Researcher: The target is gamma-glutamylcyclotransferase from Gammaproteobacteria.

Target sequence: MSTLVAVYGTLKRGCSNHGLLQHSNFIGEDCLTCITLYDLGPYPGAKLQASQGIVVEVFDVDDREMQLLDNLEEYLADAPDQGMYDRQQVMTRFGLAWIYLYNRPVDEASAQRSGSWQAV

Starting minibinder: QATEEEYEEVFEKLRELKEEIKAGRASPEELRRYIELVLEYSTEPFSEFVAEKIRQRRERNRNR

The two are predicted to dock like this:
């Protein structure tokens, strides 16, 4: 079974962790106004908070790839608020896609409400 | 069977690998090992073990 995932951080093409998606199918880019990004150090985290548009990349992933991402992000399907990230489906121009949402408190001063996350 | 000791070792190894991966420091060999371990231990008993370990860590941090 294949599933759409929208990524905004280190999993994007050209970023440090994209290798976990190297066998997936890149579908395209979208700009999502339903999320805001926050700085967590070497990687960002998203909250479901309105923005002026965050650039995401959408990939078609299989169940194995989804397991790799869930483990990396510490998503707990039976207790989704207890892991480091939750995930929810959001509408993209390619259909419903999963997106990882950071569960822990963030520094509001680090909010990015538009554009692409830039690795440093 | 030595399943709990095995699970502890795998959990700790995965924790170490994930730390390197998230920091952008993982070698190709470390990334491959991460993939192998996650897929090998894609089982309900291990998933339950991991969930319990994470819940226990969260409880310790909250009770500080």
């Amino acid at each position: 079974m294949s599933t759409l995932v929208a990524v905004y951080g280190t999993l994007k093409r050209g970023c440090s962790n994209h290798g976990l998606l190297q066998h997936s199918n890149f579908i395209g880019e979208d700009c999502l106004t339903c999320i805001t990004l926050y700085d967590l150090g070497p990687y960002p985290g998203a909250k479901l908070q309105a923005s002026q548009g965050i650039v995401v990349e959408v990939f078609d992933v299989d169940d194995r790839e989804m397991q790799l991402l869930d483990n990396l992000e510490e998503y707990l399907a039976d207790a989704p608020d207890q892991g480091m990230y939750d995930r929810q489906q959001v509408m993209t121009r390619f259909g419903l896609a999963w997106i990882y949402l950071y569960n822990r408190p963030v520094d509001e001063a680090s909010a990015q409400r538009s554009g692409s996350w830039q690795a440093v | 069977q030595a399943t709990e000791e095995e699970y502890e070792e795998v959990f700790e190894k995965l924790r170490e690998l994930k730390e390197e991966i998230k920091a952008g420091r993982a070698s190709p060999e470390e990334l491959r090992r991460y993939i192998e371990l996650v897929l090998e231990y894609s089982t309900e008993p291990f998933s339950e073990f991991v969930a319990e370990k994470i819940r226990q860590r969260r409880e310790r941090n909250r009770n500080r």

Modeller: All structures and outcomes here are computed predictions, with no binding measurements behind them.

Researcher: Would Ser42Leu/Arg57Met/Arg58Tyr in the binder be a gain or a loss?

Modeller: A large predicted loss. In the starting binder, Ser42 hydrogen-bonds to the target's Gln67, Arg57 forms a salt bridge with its Glu74, and Arg58 rests against its Gln82. The mutant cannot be placed reliably. Leucine and methionine cannot supply those polar bonds, which may explain it. We keep the starting design.

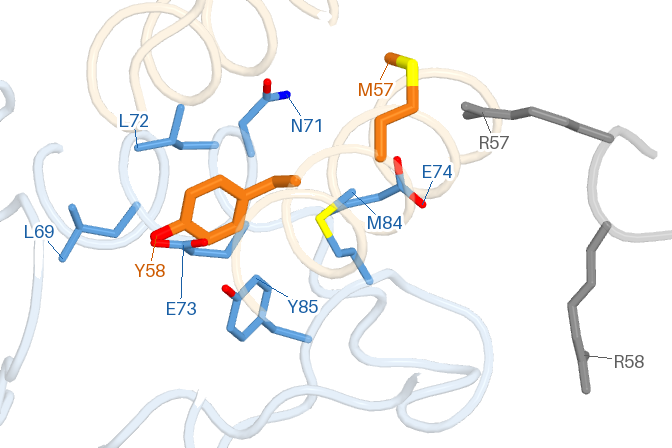
Arg57Met/Arg58Tyr overlaid on the earlier pose near target Glu73 and Glu74, with old side chains gray, new ones orange and target residues blue. Here and below, any dashes link polar atoms that lie close in one sampled model; the text counts only contacts that most of the models share.

Researcher: Would Lys18Asn/Ile35Asn make the binder better?

Modeller: Probably not; it looks far worse. Binder Lys18 hydrogen-bonds to the backbone of target Asn71 and lies against Leu72, while binder Ile35 covers target Leu20 and Leu68. No dependable pose emerges. Asparagine is probably too short to replace the lysine, too polar for the leucine patch, or both.

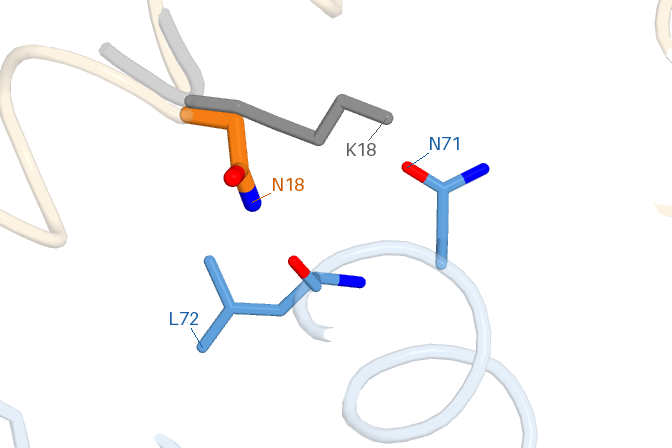
Lys18Asn overlaid on the earlier pose, with target Asn71 and Leu72.

Researcher: I'm thinking about Ile54Leu/Arg58Trp. Worth it?

Modeller: Not for binding; no change is expected. In the binder's third helix, Leu54 meets target Glu74 and Leu76 as isoleucine did, and Trp58 takes over the contact with target Gln82. Binder Lys18 also gains a salt bridge to Glu74. Both sites seem to accept substitutes, but we leave these swaps behind.

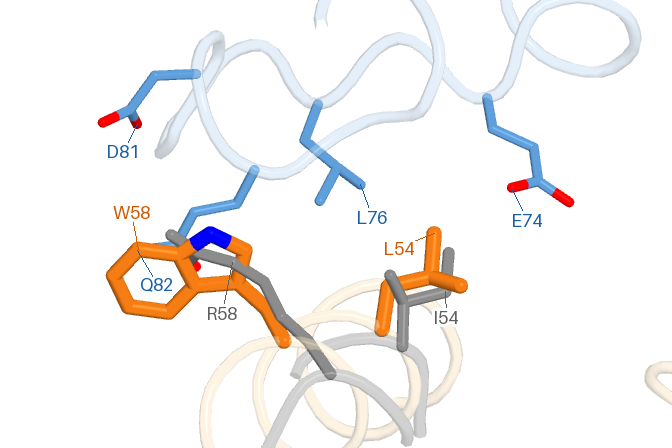
Ile54Leu/Arg58Trp beside target Glu74, Leu76 and Gln82.

Researcher: True or false: with Tyr34Met/Leu39His/Ser42Thr, the binder no longer binds as well as the best design so far.

Modeller: True, predicted binding falls sharply. Tyr34, in the binder's second helix, nestles among target Leu20, Leu68, Asn71 and Leu72, hydrogen-bonding to the last three. Binder Leu39 touches target Arg64 and Leu68, and binder Ser42 bonds to Gln67. The mutant's placement is uncertain. Losing the ring is a plausible cause, though three contacts are disturbed together.

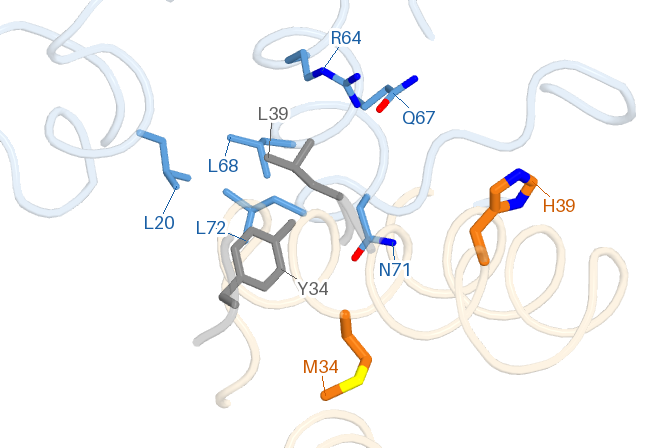
Tyr34Met/Leu39His overlaid on the earlier pose, with target Leu20, Arg64, Leu68 and Leu72.

Researcher: Does Ile21Met/Leu31Phe make it a weaker binder?

Modeller: No, it is predicted to be much stronger. In the first helix, binder Met21 keeps isoleucine's backbone hydrogen bond to target Asn17 and its contact with Leu72, but shifts its other packing from Asn17 to Leu20. Binder Phe31 lies against target Asn17 and Leu20, where leucine met Gly19 and Leu20. A longer, flexible chain and a broad ring may together cover this hydrophobic patch more fully. Both swaps go into the best design so far.

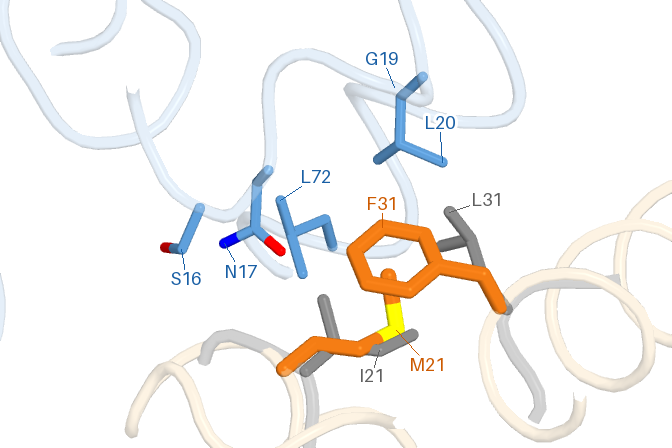
Ile21Met/Leu31Phe beside target Asn17, Gly19, Leu20 and Leu72.

Researcher: Is Ile35His/Ser42Met a gain or a loss?

Modeller: A heavy loss is predicted, with no trustworthy pose. Histidine puts a polar ring where binder Ile35 covered target Leu20 and Leu68, and methionine removes the binder hydroxyl that bonded to target Gln67. Either could be responsible, and neither is kept.

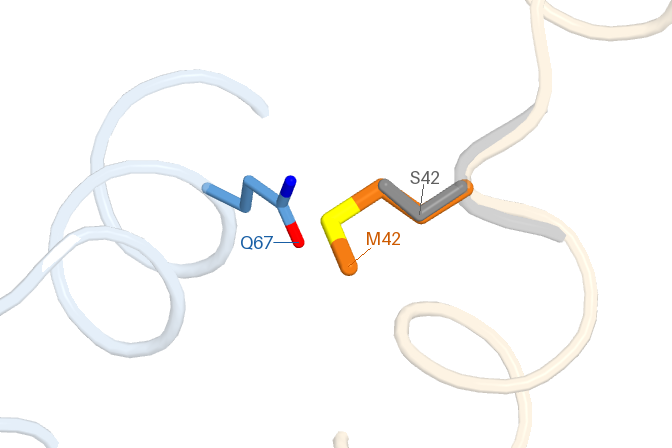
Ser42Met overlaid on the earlier pose, with target Gln67.

Researcher: Would Leu14Tyr/Tyr34Val improve it?

Modeller: Probably not; it looks much worse. Binder Leu14 only grazes target Asn71, whereas binder Tyr34 fills the space between the target's leucines. The mutant has no clear placement. Valine probably leaves that space underfilled, though the added bulk at 14 could also matter.

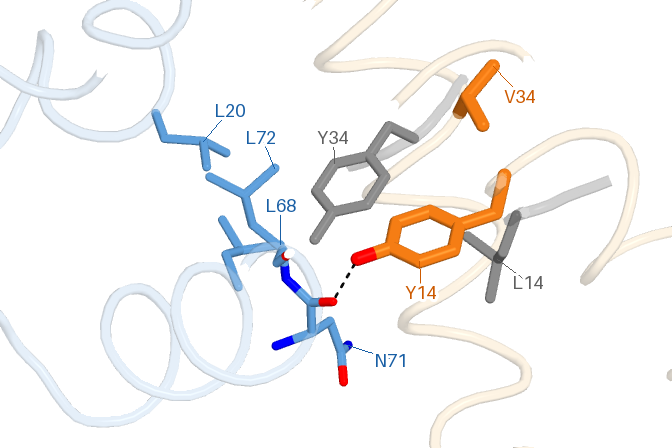
Leu14Tyr/Tyr34Val with target Leu20, Leu68, Asn71 and Leu72.

Researcher: What about Met21Val/Tyr34Ala/Arg57Glu? Worth it?

Modeller: Probably not; binding is predicted to drop steeply, and the pose is unresolved. Binder positions 21 and 34 both shrink where they covered target Leu20 and Leu72. Binder Arg57 sat near the like-charged target Arg104, but glutamate there would trade the salt bridge with target Glu74 for likely repulsion.

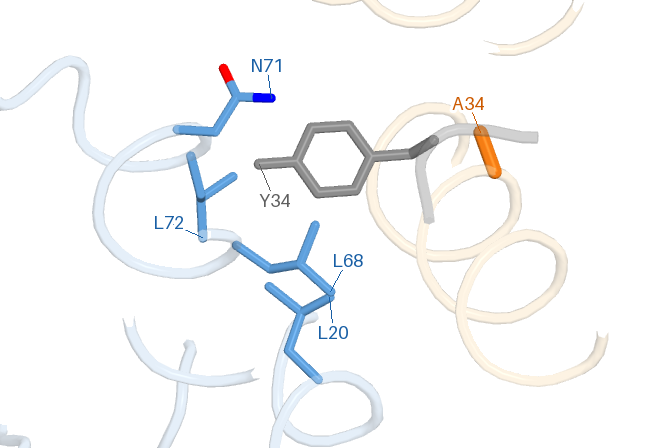
Tyr34Ala with target Leu20, Leu68, Asn71 and Leu72.

Researcher: True or false: Glu19Arg/Ser47Lys/Arg55Ile binds less well than the best design so far.

Modeller: False; it is predicted to bind better. Binder position 19 has no steady contact before or after, and Lys47 only brushes target Gln67, where serine had no lasting contact. Binder Ile55 settles against target Gln82, which arginine just skimmed. Binder Ala51 now meets target Leu76, and binder Arg58 hydrogen-bonds to the Gln82 backbone. The third helix seems to sit more snugly, though no single swap can take the credit. All three are carried forward.

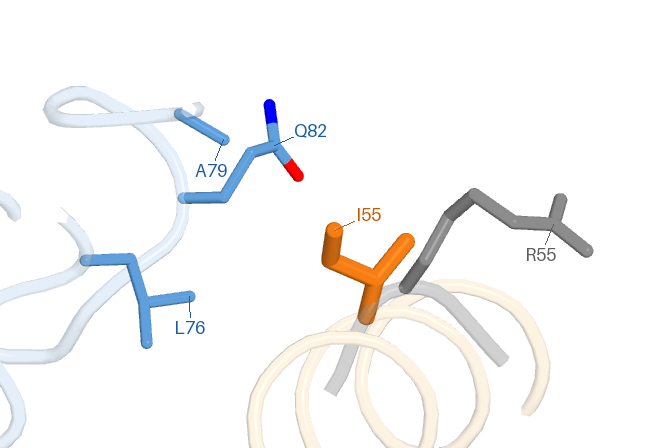
Arg55Ile beside target Leu76, Ala79 and Gln82.

Researcher: Would Leu14Phe/Phe31Tyr/Leu39Asn weaken binding?

Modeller: Yes, greatly, according to the prediction. The binder shifts position. Its residue 31 leaves target Asn17, Gly19 and Leu20 for Val120, hydrogen-bonding to that backbone. Binder Asn39 gives up target Arg64 and Leu68 for glancing contact with Ser16 and Asn17. Binder Phe14 meets target Pro42 instead of Asn71, and binder Lys18 loses target Leu72. Added polarity may make the leucine patch less attractive. We discard the mutant.

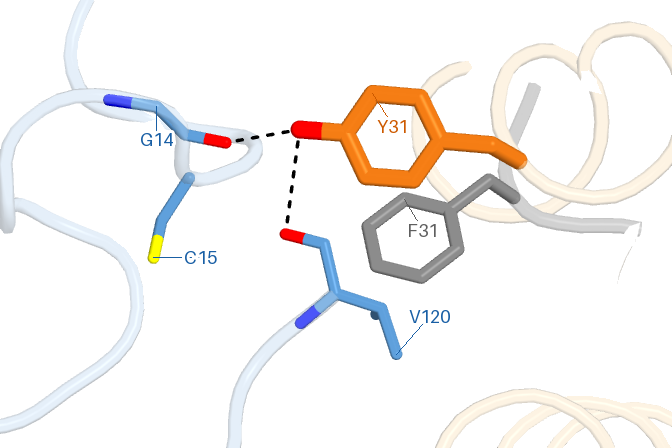
Phe31Tyr near target Gly14, Cys15 and Val120, with the old binder overlaid on the new pose.

Researcher: Tyr34Trp/Ala51Leu: gain or loss?

Modeller: A large predicted loss, without a credible pose. Binder Tyr34 already fits among target Leu20, Leu68, Asn71 and Leu72, and binder Ala51 already reaches target Leu76. Enlarging them may crowd either site.

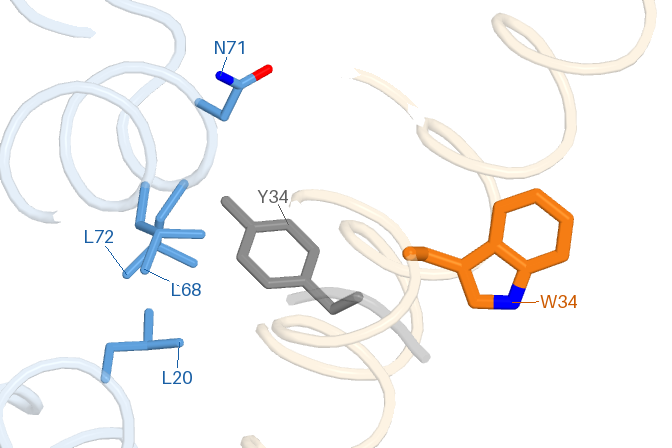
Tyr34Trp with target Leu20, Leu68, Asn71 and Leu72.

Researcher: Would Lys18Arg/Phe31Trp/Ala51Leu make it better?

Modeller: Probably not; it looks far worse and cannot be placed with confidence. Binder Lys18 contacts target Asn71 and Leu72 and pairs with Glu74. Arginine keeps the charge but has a wider tip. Binder Phe31, by target Leu20, and Ala51, by target Leu76, also grow, so crowding is again a reasonable guess.

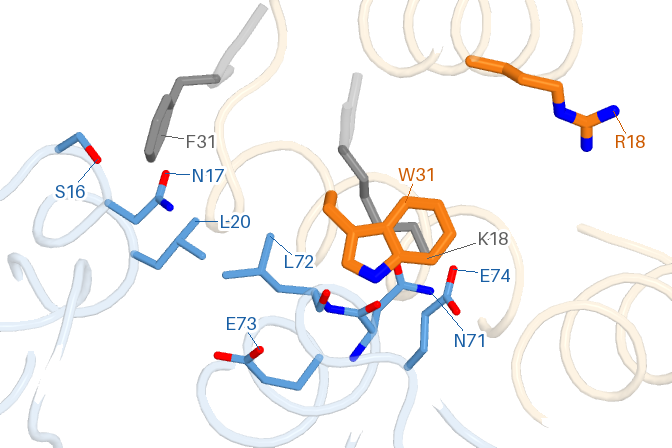
Lys18Arg/Phe31Trp overlaid on the earlier pose, with target Asn17, Leu20, Asn71 and Glu74.

Researcher: Is Tyr34Phe/Glu59Ala worth making?

Modeller: Not for binding; it is expected to stay about level. Binder Phe34 loses tyrosine's hydrogen bonds and the contact with target Leu68, yet still sits against Leu20, Asn71 and Leu72. Binder position 59 has no steady contact either way. That suggests the ring matters more than its hydroxyl. The best design so far stays unchanged.

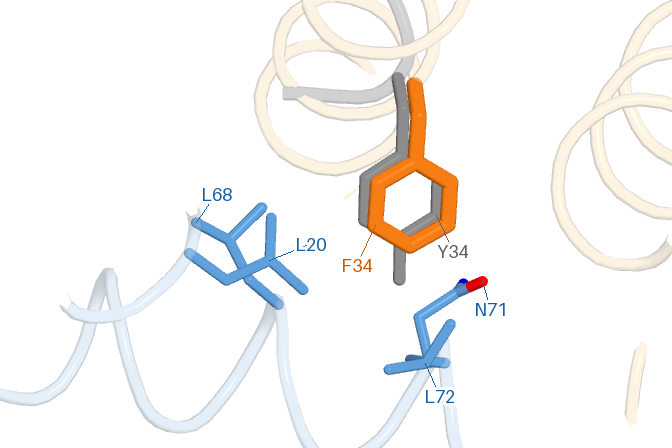
Tyr34Phe beside target Leu20, Leu68, Asn71 and Leu72.

Researcher: True or false: Leu14Phe/Lys22Pro/Ala51Thr binds less well than the best design so far.

Modeller: True, far less well in the prediction, with no settled pose. Binder Lys22 lies along target Tyr43 and Leu72 and forms a salt bridge with Glu73. Proline removes that charge and tends to disrupt helices. Extra bulk at binder 14 and 51, beside target Asn71 and Leu76 respectively, may contribute.

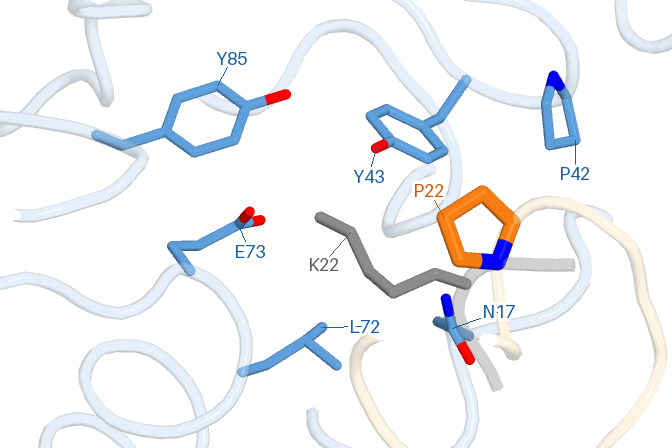
Lys22Pro overlaid on the earlier pose, with target Tyr43, Leu72 and Glu73.

Researcher: Is the Tyr34Phe/Asn63Asp mutant a weaker binder?

Modeller: No, it is predicted to be about equivalent. Binder Phe34 again keeps target Leu20, Asn71 and Leu72 without the hydrogen bonds, and binder position 63 has no lasting contact before or after. This supports the ring as the important feature. Neither swap is adopted.

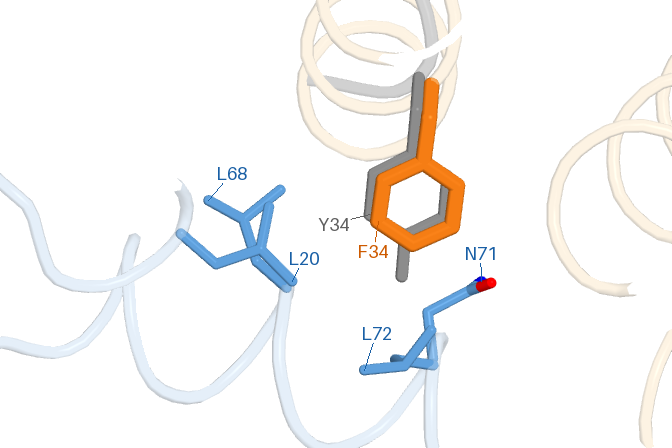
Tyr34Phe with target Leu20, Leu68, Asn71 and Leu72.

Researcher: Would Tyr34Val/Leu39Phe be a gain or a loss?

Modeller: A severe predicted loss, with no reliable placement. The binder gives up its ring at 34 and gains one at 39, where leucine touched target Arg64 and Leu68. A ring there apparently cannot make up for the one missing beside target Leu20 and Leu72, and may itself fit poorly.

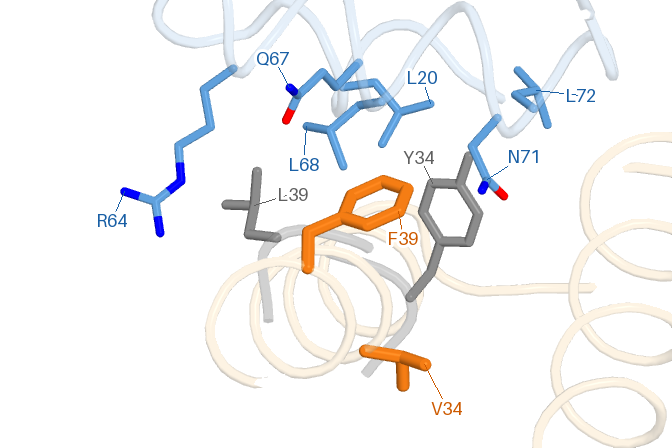
Tyr34Val/Leu39Phe with target Leu20, Arg64, Leu68 and Leu72.

Researcher: Would Lys18Tyr/Lys22Met improve the binder?

Modeller: Probably not; it looks much worse, and its pose is uncertain. Binder Lys18 and Lys22 flank target Leu72 and pair with Glu74 and Glu73, respectively. The replacements offer hydrophobic surface but no charge, probably a poor trade beside two glutamates.

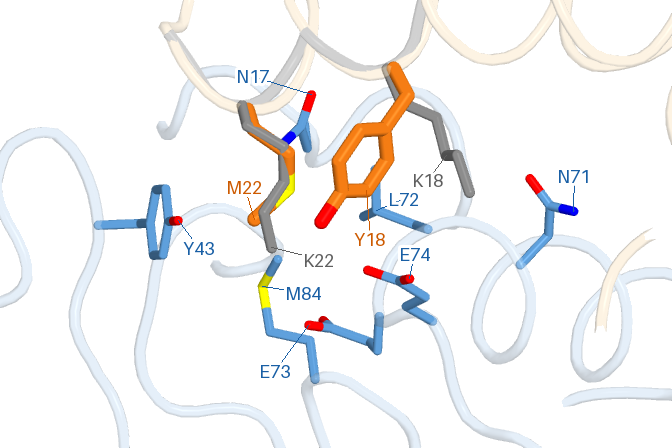
Lys18Tyr/Lys22Met with target Leu72, Glu73 and Glu74.

Researcher: I'm considering Lys22Trp/Gly24Leu. Worth it?

Modeller: Probably not; predicted binding falls a long way, and no convincing pose appears. Tryptophan cannot replace binder Lys22's salt bridge to target Glu73 and may crowd Tyr43 and Leu72. Binder Gly24 only skims target Ser16, but leucine could strain the loop it sits in.

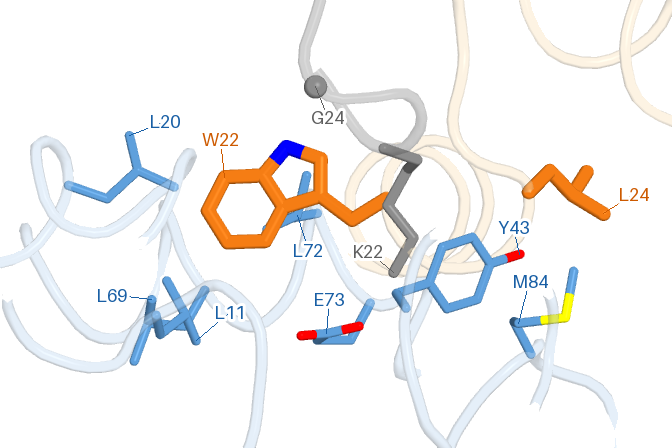
Lys22Trp/Gly24Leu overlaid on the earlier pose, with target Tyr43, Leu72 and Glu73.

Researcher: Which design is best overall?

Modeller: The one carrying Glu19Arg/Ile21Met/Leu31Phe/Ser47Lys/Arg55Ile. It is predicted to bind far better than the start, with a confidently modelled interface.

Final sequence: QATEEEYEEVFEKLRELKREMKAGRASPEEFRRYIELVLEYSTEPFKEFVAEKIIQRRERNRNR

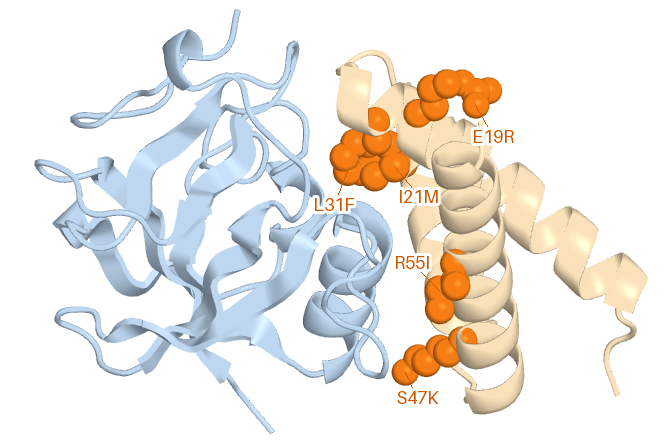
The whole final complex, with the target pale blue, the binder pale orange and side chains that differ from the start as orange spheres.

Researcher: So what does this target want from a binder?

Modeller: The predictions favor hydrophobic cover over the target's Leu20, Leu68 and Leu72, supplied by binder Met21, Phe31, Ile35, Val38 and Leu39 around a tyrosine or phenylalanine at 34. They favor positive charges facing the neighboring glutamates, with binder Lys22 at target Glu73, and binder Lys18 and Arg57 at target Glu74. In the binder's third helix, they favor small Ala51 and an aliphatic residue at 54 against target Leu76, with Ile55 and Arg58 against target Gln82, although 58 also seems to tolerate tryptophan.

The mutants that fare badly suggest avoiding polar residues at binder 31, 35 and 39, tryptophan or non-aromatic residues at 34, extra bulk at 14, 31 and 51, and replacement of Ser42 or the three salt-bridging residues. Every mutant combines swaps, so these cautions are inferred from patterns, and the cost of each swap alone is unknown.